Mutating a minibinder against a Corynebacterium regulator

The target is a putative transcriptional regulator from Corynebacterium, or possibly one domain of it: MRNGDQQTTTRTTPTKRPSKPALLSDPQKLIETANLFKALDSSIRLHIIELLAQRDHFVYELVETLGSSQPLISQHLRVLRKASIVDCQRNGRLITYSLCCRDILKVINLAAVTCKKAKPN

The starting binder has 70 residues: SEVYARLMAEIEEEYKDNPELAAEMKALLEQYFRENPDASEDELEEFFEEMAATVWAKYVFRNGLEELLQ

A model of the two together, with the target as the first chain:
């Protein structure tokens, strides 16, 4: 009995079936996930997401609430749109943004508490 | 830059009767172009359309003109 610690048998037959690739073994999924976190790496973009979680907004409302220049806000919105987190809709001369990936809120909320749940120190 | 010059000319022509609005739109387009020197033509057009809609919406709501949308 050389390597008992290398056996992973439980109550059933062998477990060597192919499975869906894990995140670590799928290079494309790793890249997509990293790009998602890059989209979240901005306090302004997190604030935009929170505002859109409450309701859809006209772009001018986001500019006024956030107090930044419109070119900067539009660039942040573009980053979020490219990440498929938000979407926009035109109605005549008005553009409205909405949150199209509500699951992103679960990611943000978990991130906000993760290191806080570990005891300080 | 050819798209940038065209968009500047479109602001001048479309808003020639409202020089304050035209001036605001030109200032915002110039700022975007300055801050995003690597922007593609499509990105510049996309910003322009979003900016024009936003300046218009701000004008409408700040001046109480939303009743004209009925």

The target site spans a helical surface (V59, Y60, Q70, P71, S74, R78, R81), nearby strands (R90, L94, I95, Y97) and loop residue R93. The binder meets it mainly through helix 3. Below, residues belong to the binder unless marked as the target's. All structures and binding effects here are computed, not measured.

1. In helix 3, E50 packs against target V59, I95 and Y97 and hydrogen-bonds to target S74 and Y97. Is predicted binding better after E to D at position 50? Result: No, it is far worse. No reliable bound arrangement emerges. The shorter aspartate may reach these partners poorly.

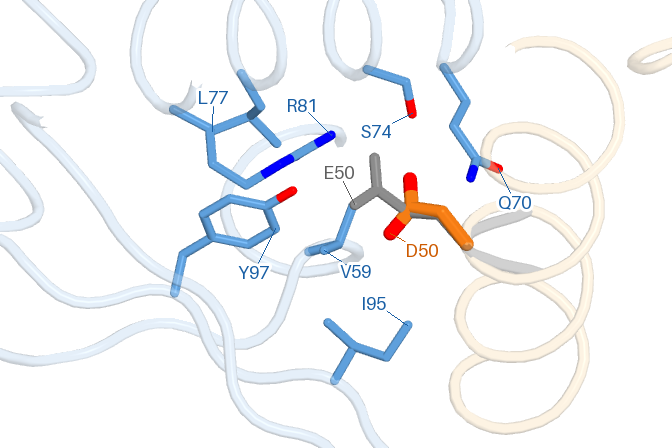
E to D at position 50, overlaid on the earlier pose, with the old side chain gray, the new one orange, and target residues including S74 and Y97 blue. Each close-up shows one of several predicted models, with close polar atoms joined by dashes; the text follows the consensus of the predictions, so the two can differ.

2. A53, in helix 3, rests against target I95. Would ordering A to S at position 53 give a better binder? Result: Yes, a better predicted binder, now the best design so far. Serine keeps that contact and hydrogen-bonds to the backbone of target R93 and I95. Its small hydroxyl probably suits this close approach.

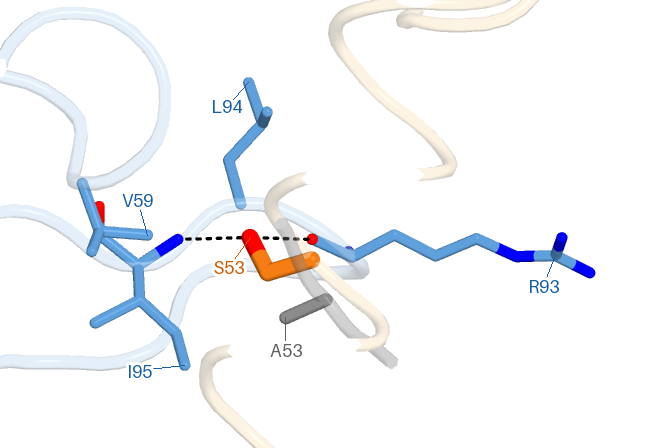
A to S at position 53, with target R93, L94 and I95.

3. E35, in helix 2, only grazes target P71. With E to D at position 35, would binding remain the same? Result: Yes, it is predicted to stay about the same. Aspartate makes no lasting contact, so little seems at stake here.

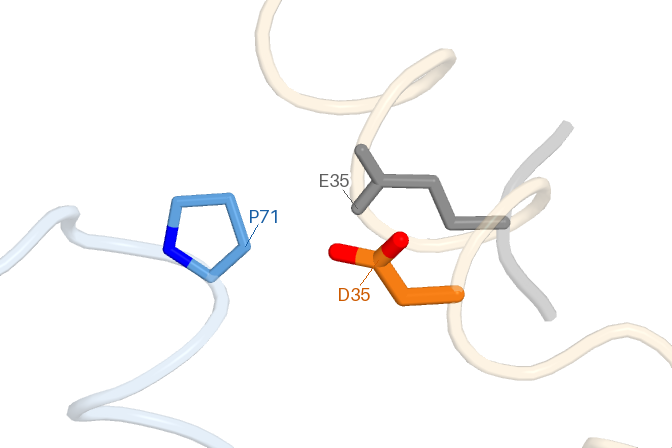
E to D at position 35, with target P71.

4. In the best design so far, helix 3 residue K58 lies against target E64. Does K to E at position 58 strengthen or weaken the complex? Result: It greatly weakens the predicted complex, leaving the binder's placement uncertain. Repulsion between two negative side chains is a plausible cause.

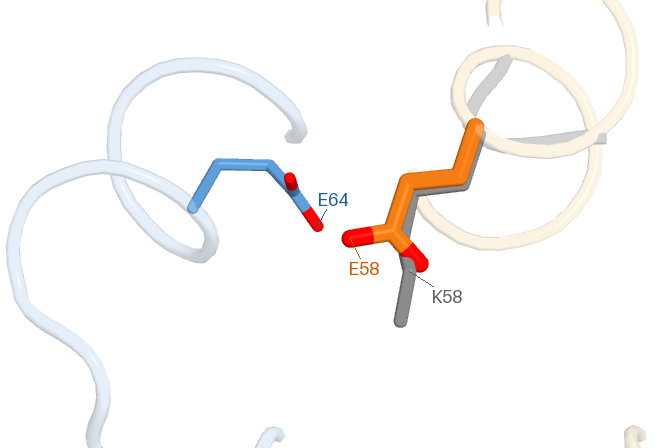
K to E at position 58, overlaid on the earlier pose, with target E64.

5. T54, in helix 3, touches target Y60, V63 and Q70, hydrogen-bonding to the last. L69, in helix 4, touches target L94. Do T to N at position 54 and L to Q at position 69 reduce binding? Result: Yes, predicted binding falls. N54 loses the hydrogen bond and target V63, while Q69 has no stable partner. Either mutation could be responsible.

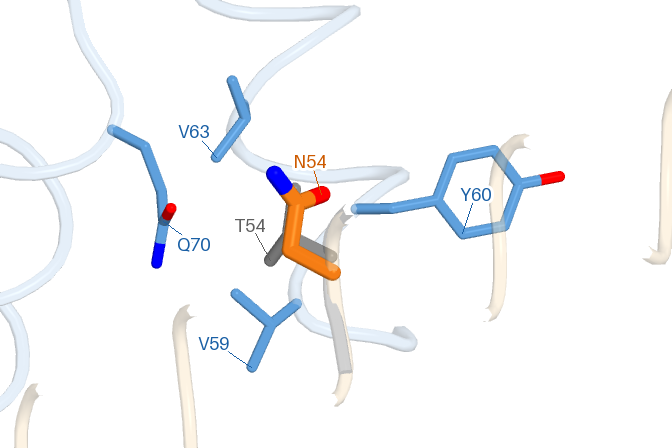
T to N at position 54, with target Y60, V63 and Q70.

6. S53 bonds to the backbone of target R93 and I95. Is binding better after S to R at position 53, or not? Result: It is predicted to be far worse, with no dependable bound structure. Arginine is probably too bulky for a space that accepts alanine and serine.

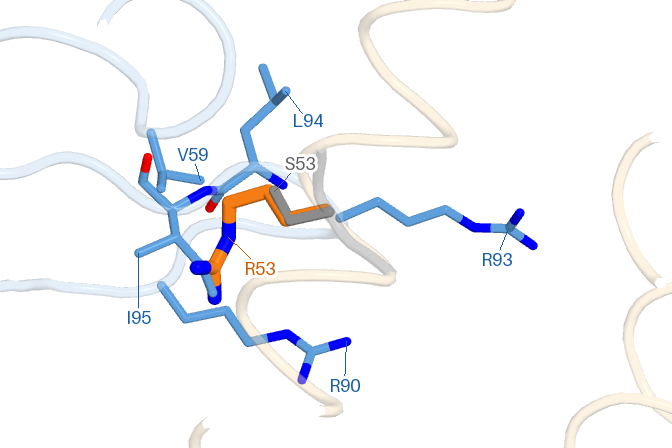
S to R at position 53, overlaid on the earlier pose, with target R90, R93 and I95.

7. Y15, in helix 1, packs and hydrogen-bonds with target R93. L28, in helix 2, skims target Q70 and P71. Would Y to H at position 15 plus L to N at position 28 give a better binder? Result: No, a roughly equivalent one is predicted. H15 disengages while N28 settles against target P71, so losses and gains may cancel.

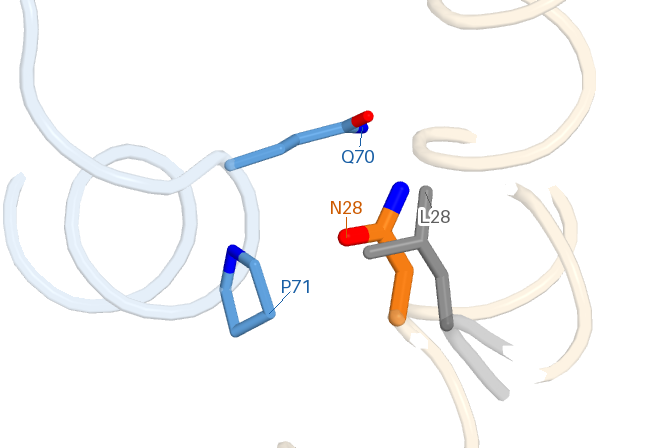
L to N at position 28, with target Q70 and P71.

8. E50 hydrogen-bonds to target S74 and Y97 and now forms a salt bridge with target R81. If E to Q at position 50 were the only difference, would binding remain the same? Result: No, it is expected to decrease. Glutamine keeps both hydrogen bonds but loses the salt bridge, suggesting that the charge helps.

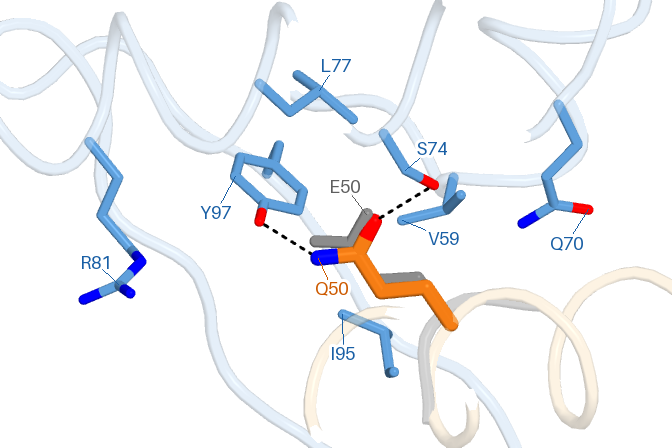
E to Q at position 50, with target S74, R81 and Y97.

9. E14, in helix 1, forms a salt bridge with target R93, and F61, in helix 3, touches target Y60. Do E to Q at position 14 and F to Y at position 61 strengthen or weaken the complex? Result: Neither, to any clear degree, in the prediction. Q14 loses its bridge, perhaps offset by a new hydrogen bond from Y61 to target Y60.

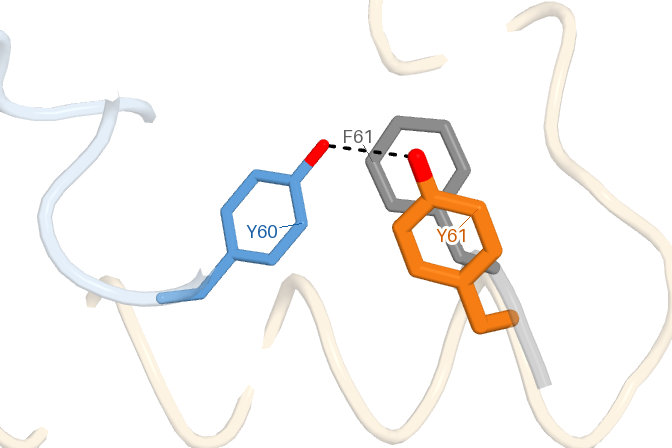
F to Y at position 61, with target Y60.

10. E14 pairs with target R93, and K58 touches target E64. Do E to Q at position 14 and K to Y at position 58 reduce binding? Result: Yes, predicted binding drops sharply, and contacts cannot be assigned. Since mutant 9 tolerates Q14, losing lysine is the likelier cause, though it is not isolated here.

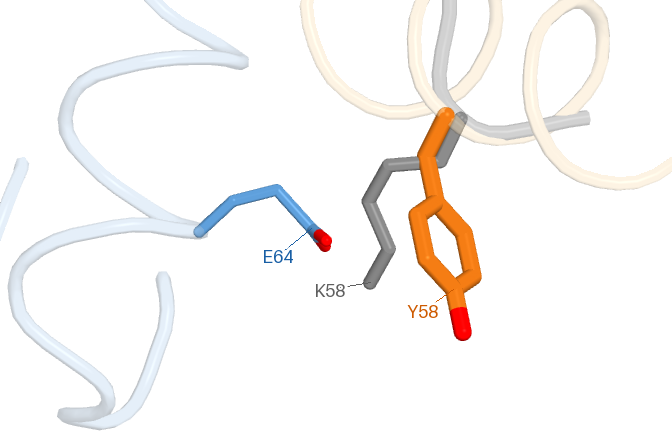
K to Y at position 58, overlaid on the earlier pose, with target E64.

11. T54 touches target Y60 and V63 and hydrogen-bonds to target Q70. Is binding better after T to N at position 54 alone? Result: No, it is predicted to be worse. Asparagine still touches target Y60 and Q70, but again loses the hydrogen bond and target V63. Threonine's branched shape probably places its hydroxyl and methyl groups better.

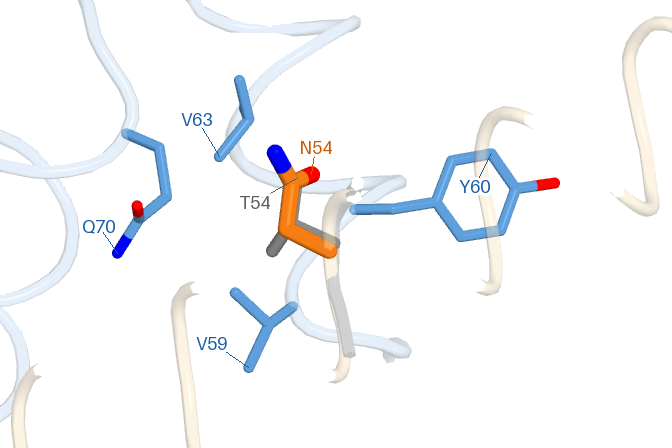
T to N at position 54, with target V59, Y60, V63 and Q70.

12. E50 engages target S74, R81 and Y97. Would ordering E to T at position 50 give a better binder? Result: No, a worse predicted binder. Threonine touches target V59 and hydrogen-bonds to target Q70 and S74, but seems too short and neutral to hold target Y97 and R81.

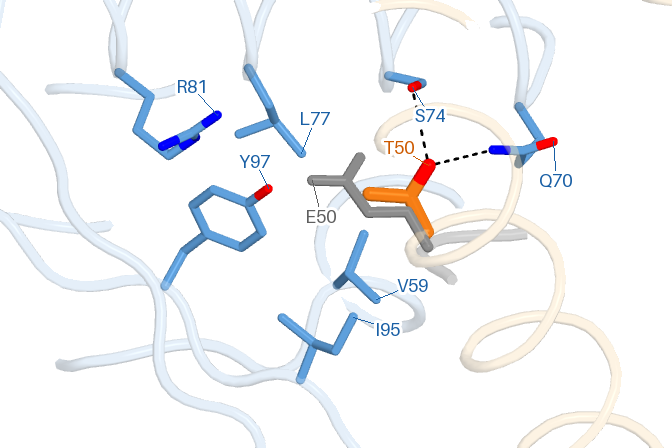
E to T at position 50, with target Q70, S74, R81 and Y97.

13. In helix 3, E46 forms salt bridges with target R78 and R81, while V55 has no regular target partner. With E to D at position 46 and V to E at position 55, would binding remain the same? Result: No, predicted binding increases, and both mutations join S53 in the best design so far. D46 keeps both bridges, E55 makes no lasting contact, and E50 gains packing against target V59 and S74. The helix may seat better, but neither mutation can be credited alone.

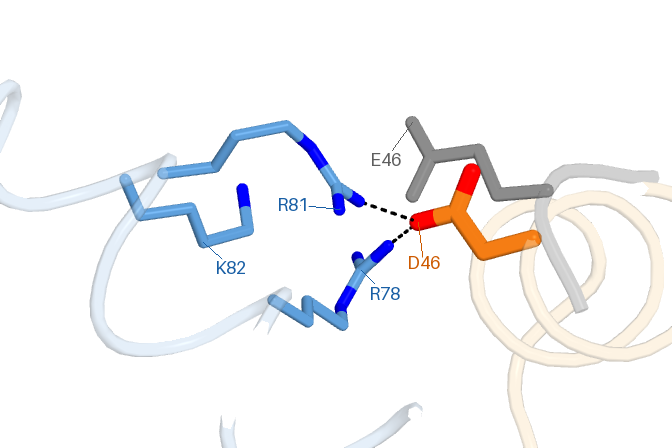
E to D at position 46, with target R78, R81 and K82.

14. W56, in helix 3, leans on target R93. Does W to Y at position 56 strengthen or weaken the complex? Result: It weakens the modelled complex. Tyrosine keeps that contact and adds target L94, while Y15 stops packing against target R93. The contacts do not clearly explain the decline.

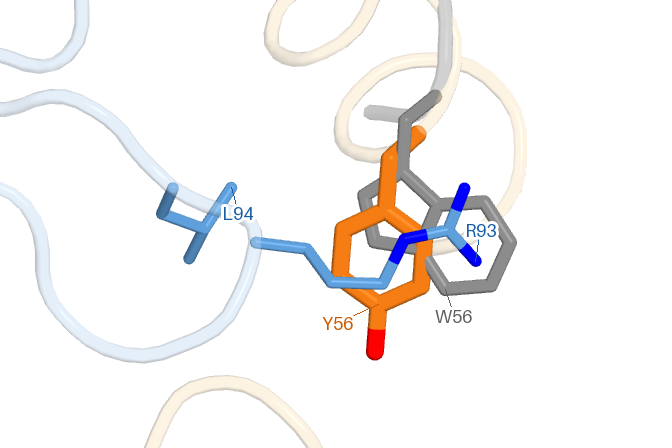
W to Y at position 56, with target R93 and L94.

15. E50 now contacts target V59, S74, R81 and Y97. Does E to D at position 50 reduce binding in this background? Result: Yes, predicted binding falls. Aspartate keeps the packing and hydrogen bonds but loses the bridge to target R81, and T54 loses its hydrogen bond to target Q70. Both losses may contribute.

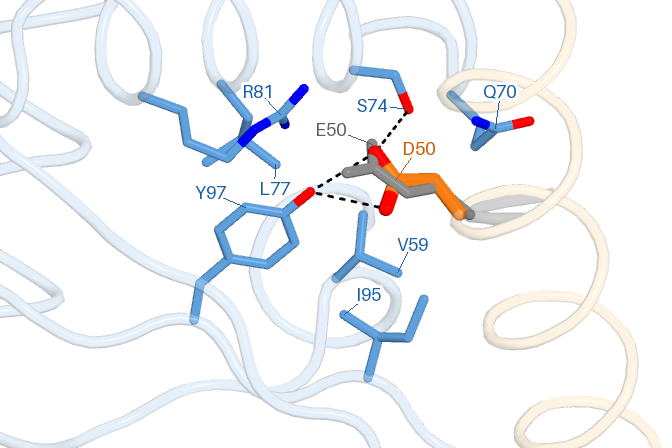
E to D at position 50, with target V59, S74, R81 and Y97.

16. E49, in helix 3, forms a salt bridge with target R90, and E50 contacts target V59, S74, R81 and Y97. Is binding better after E to Y at position 49 and E to D at position 50? Result: Not better; the prediction is about unchanged. Both positions lose their salt bridges, and Y49 only brushes target R90 and I95. T54 keeps its hydrogen bond this time, which may help, but the apparent compensation is otherwise unexplained.

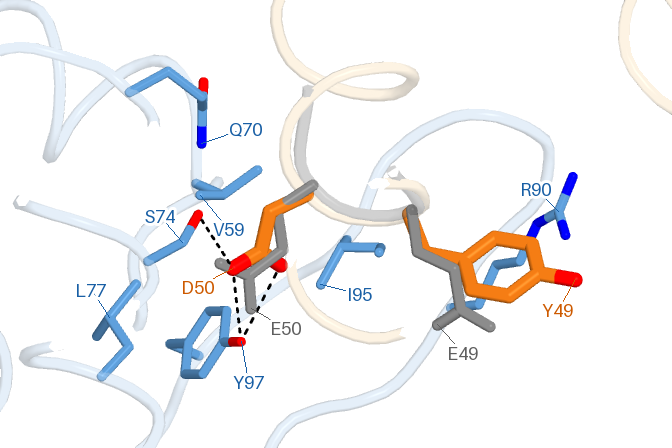
E to Y at position 49 and E to D at position 50, with target S74, R90, I95 and Y97.

17. E35 now has no persistent target contact. Would ordering E to D at position 35 give a better binder? Result: No, an essentially equivalent predicted binder. Aspartate also lacks a partner, consistent with a peripheral position.

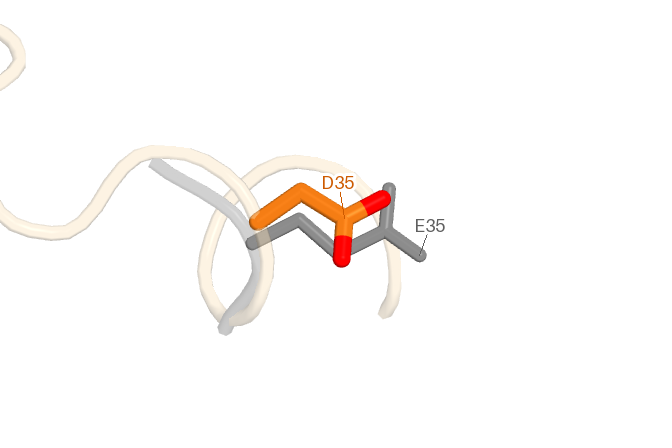
E to D at position 35, with no target residue close enough to draw.

18. D42, in helix 3, grazes target R78, and L69 touches target L94. With D to Q at position 42 and L to M at position 69, would binding remain the same? Result: No, it is predicted to decrease. M69 keeps its contact and Q42 has no steady one. Salt bridges from E14 to target R93 and from D46 to target R81 disappear. Removing negative charge near target arginines may hurt, but the mutations are not tested separately.

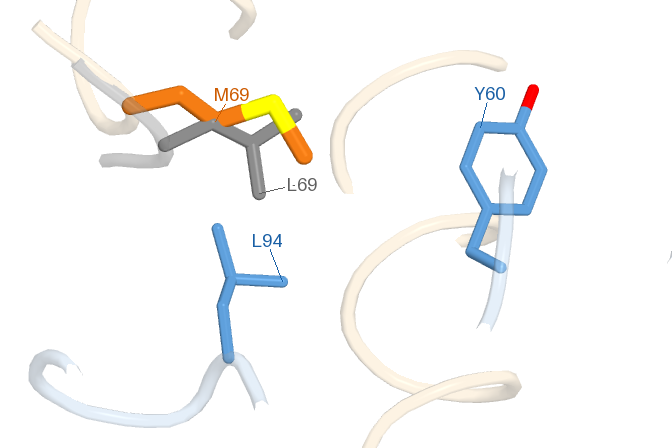
L to M at position 69, with target Y60 and L94.

The best design overall is mutant 13, carrying S53, D46 and E55. It has a confidently modelled interface and is predicted to bind far better than the start: SEVYARLMAEIEEEYKDNPELAAEMKALLEQYFRENPDASEDELEDFFEEMASTEWAKYVFRNGLEELLQ

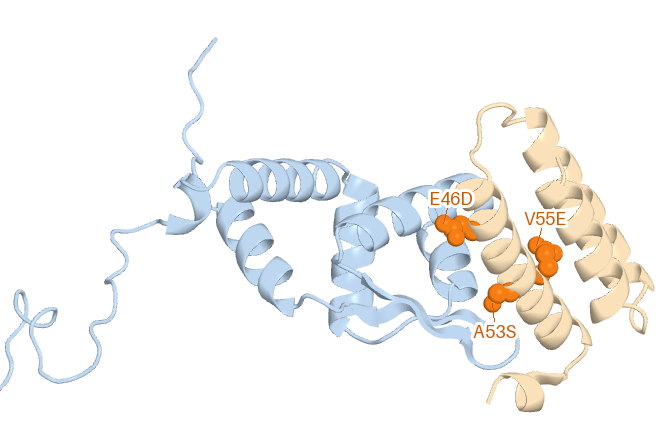
The final complex, with the target pale blue, the binder pale orange and the mutated side chains as orange spheres.

The predictions favor a helix 3 that presents acids to the target's arginines. At position 46, aspartate pairs with target R78 and R81, though its benefit is seen only alongside E55. At position 50, glutamate offers the reach and charge for target S74, R81 and Y97, and every lone replacement tried does worse. Small hydroxyl side chains suit the centre: serine at 53 for the target backbone, and threonine at 54 for target Y60 and Q70. Tryptophan is preferred to tyrosine at 56, while 61 appears to accept phenylalanine or tyrosine against target Y60.

The predictions argue against arginine at 53, asparagine at 54, and glutamate or probably tyrosine in place of lysine at 58, even though that lysine is not among the final design's steady contacts.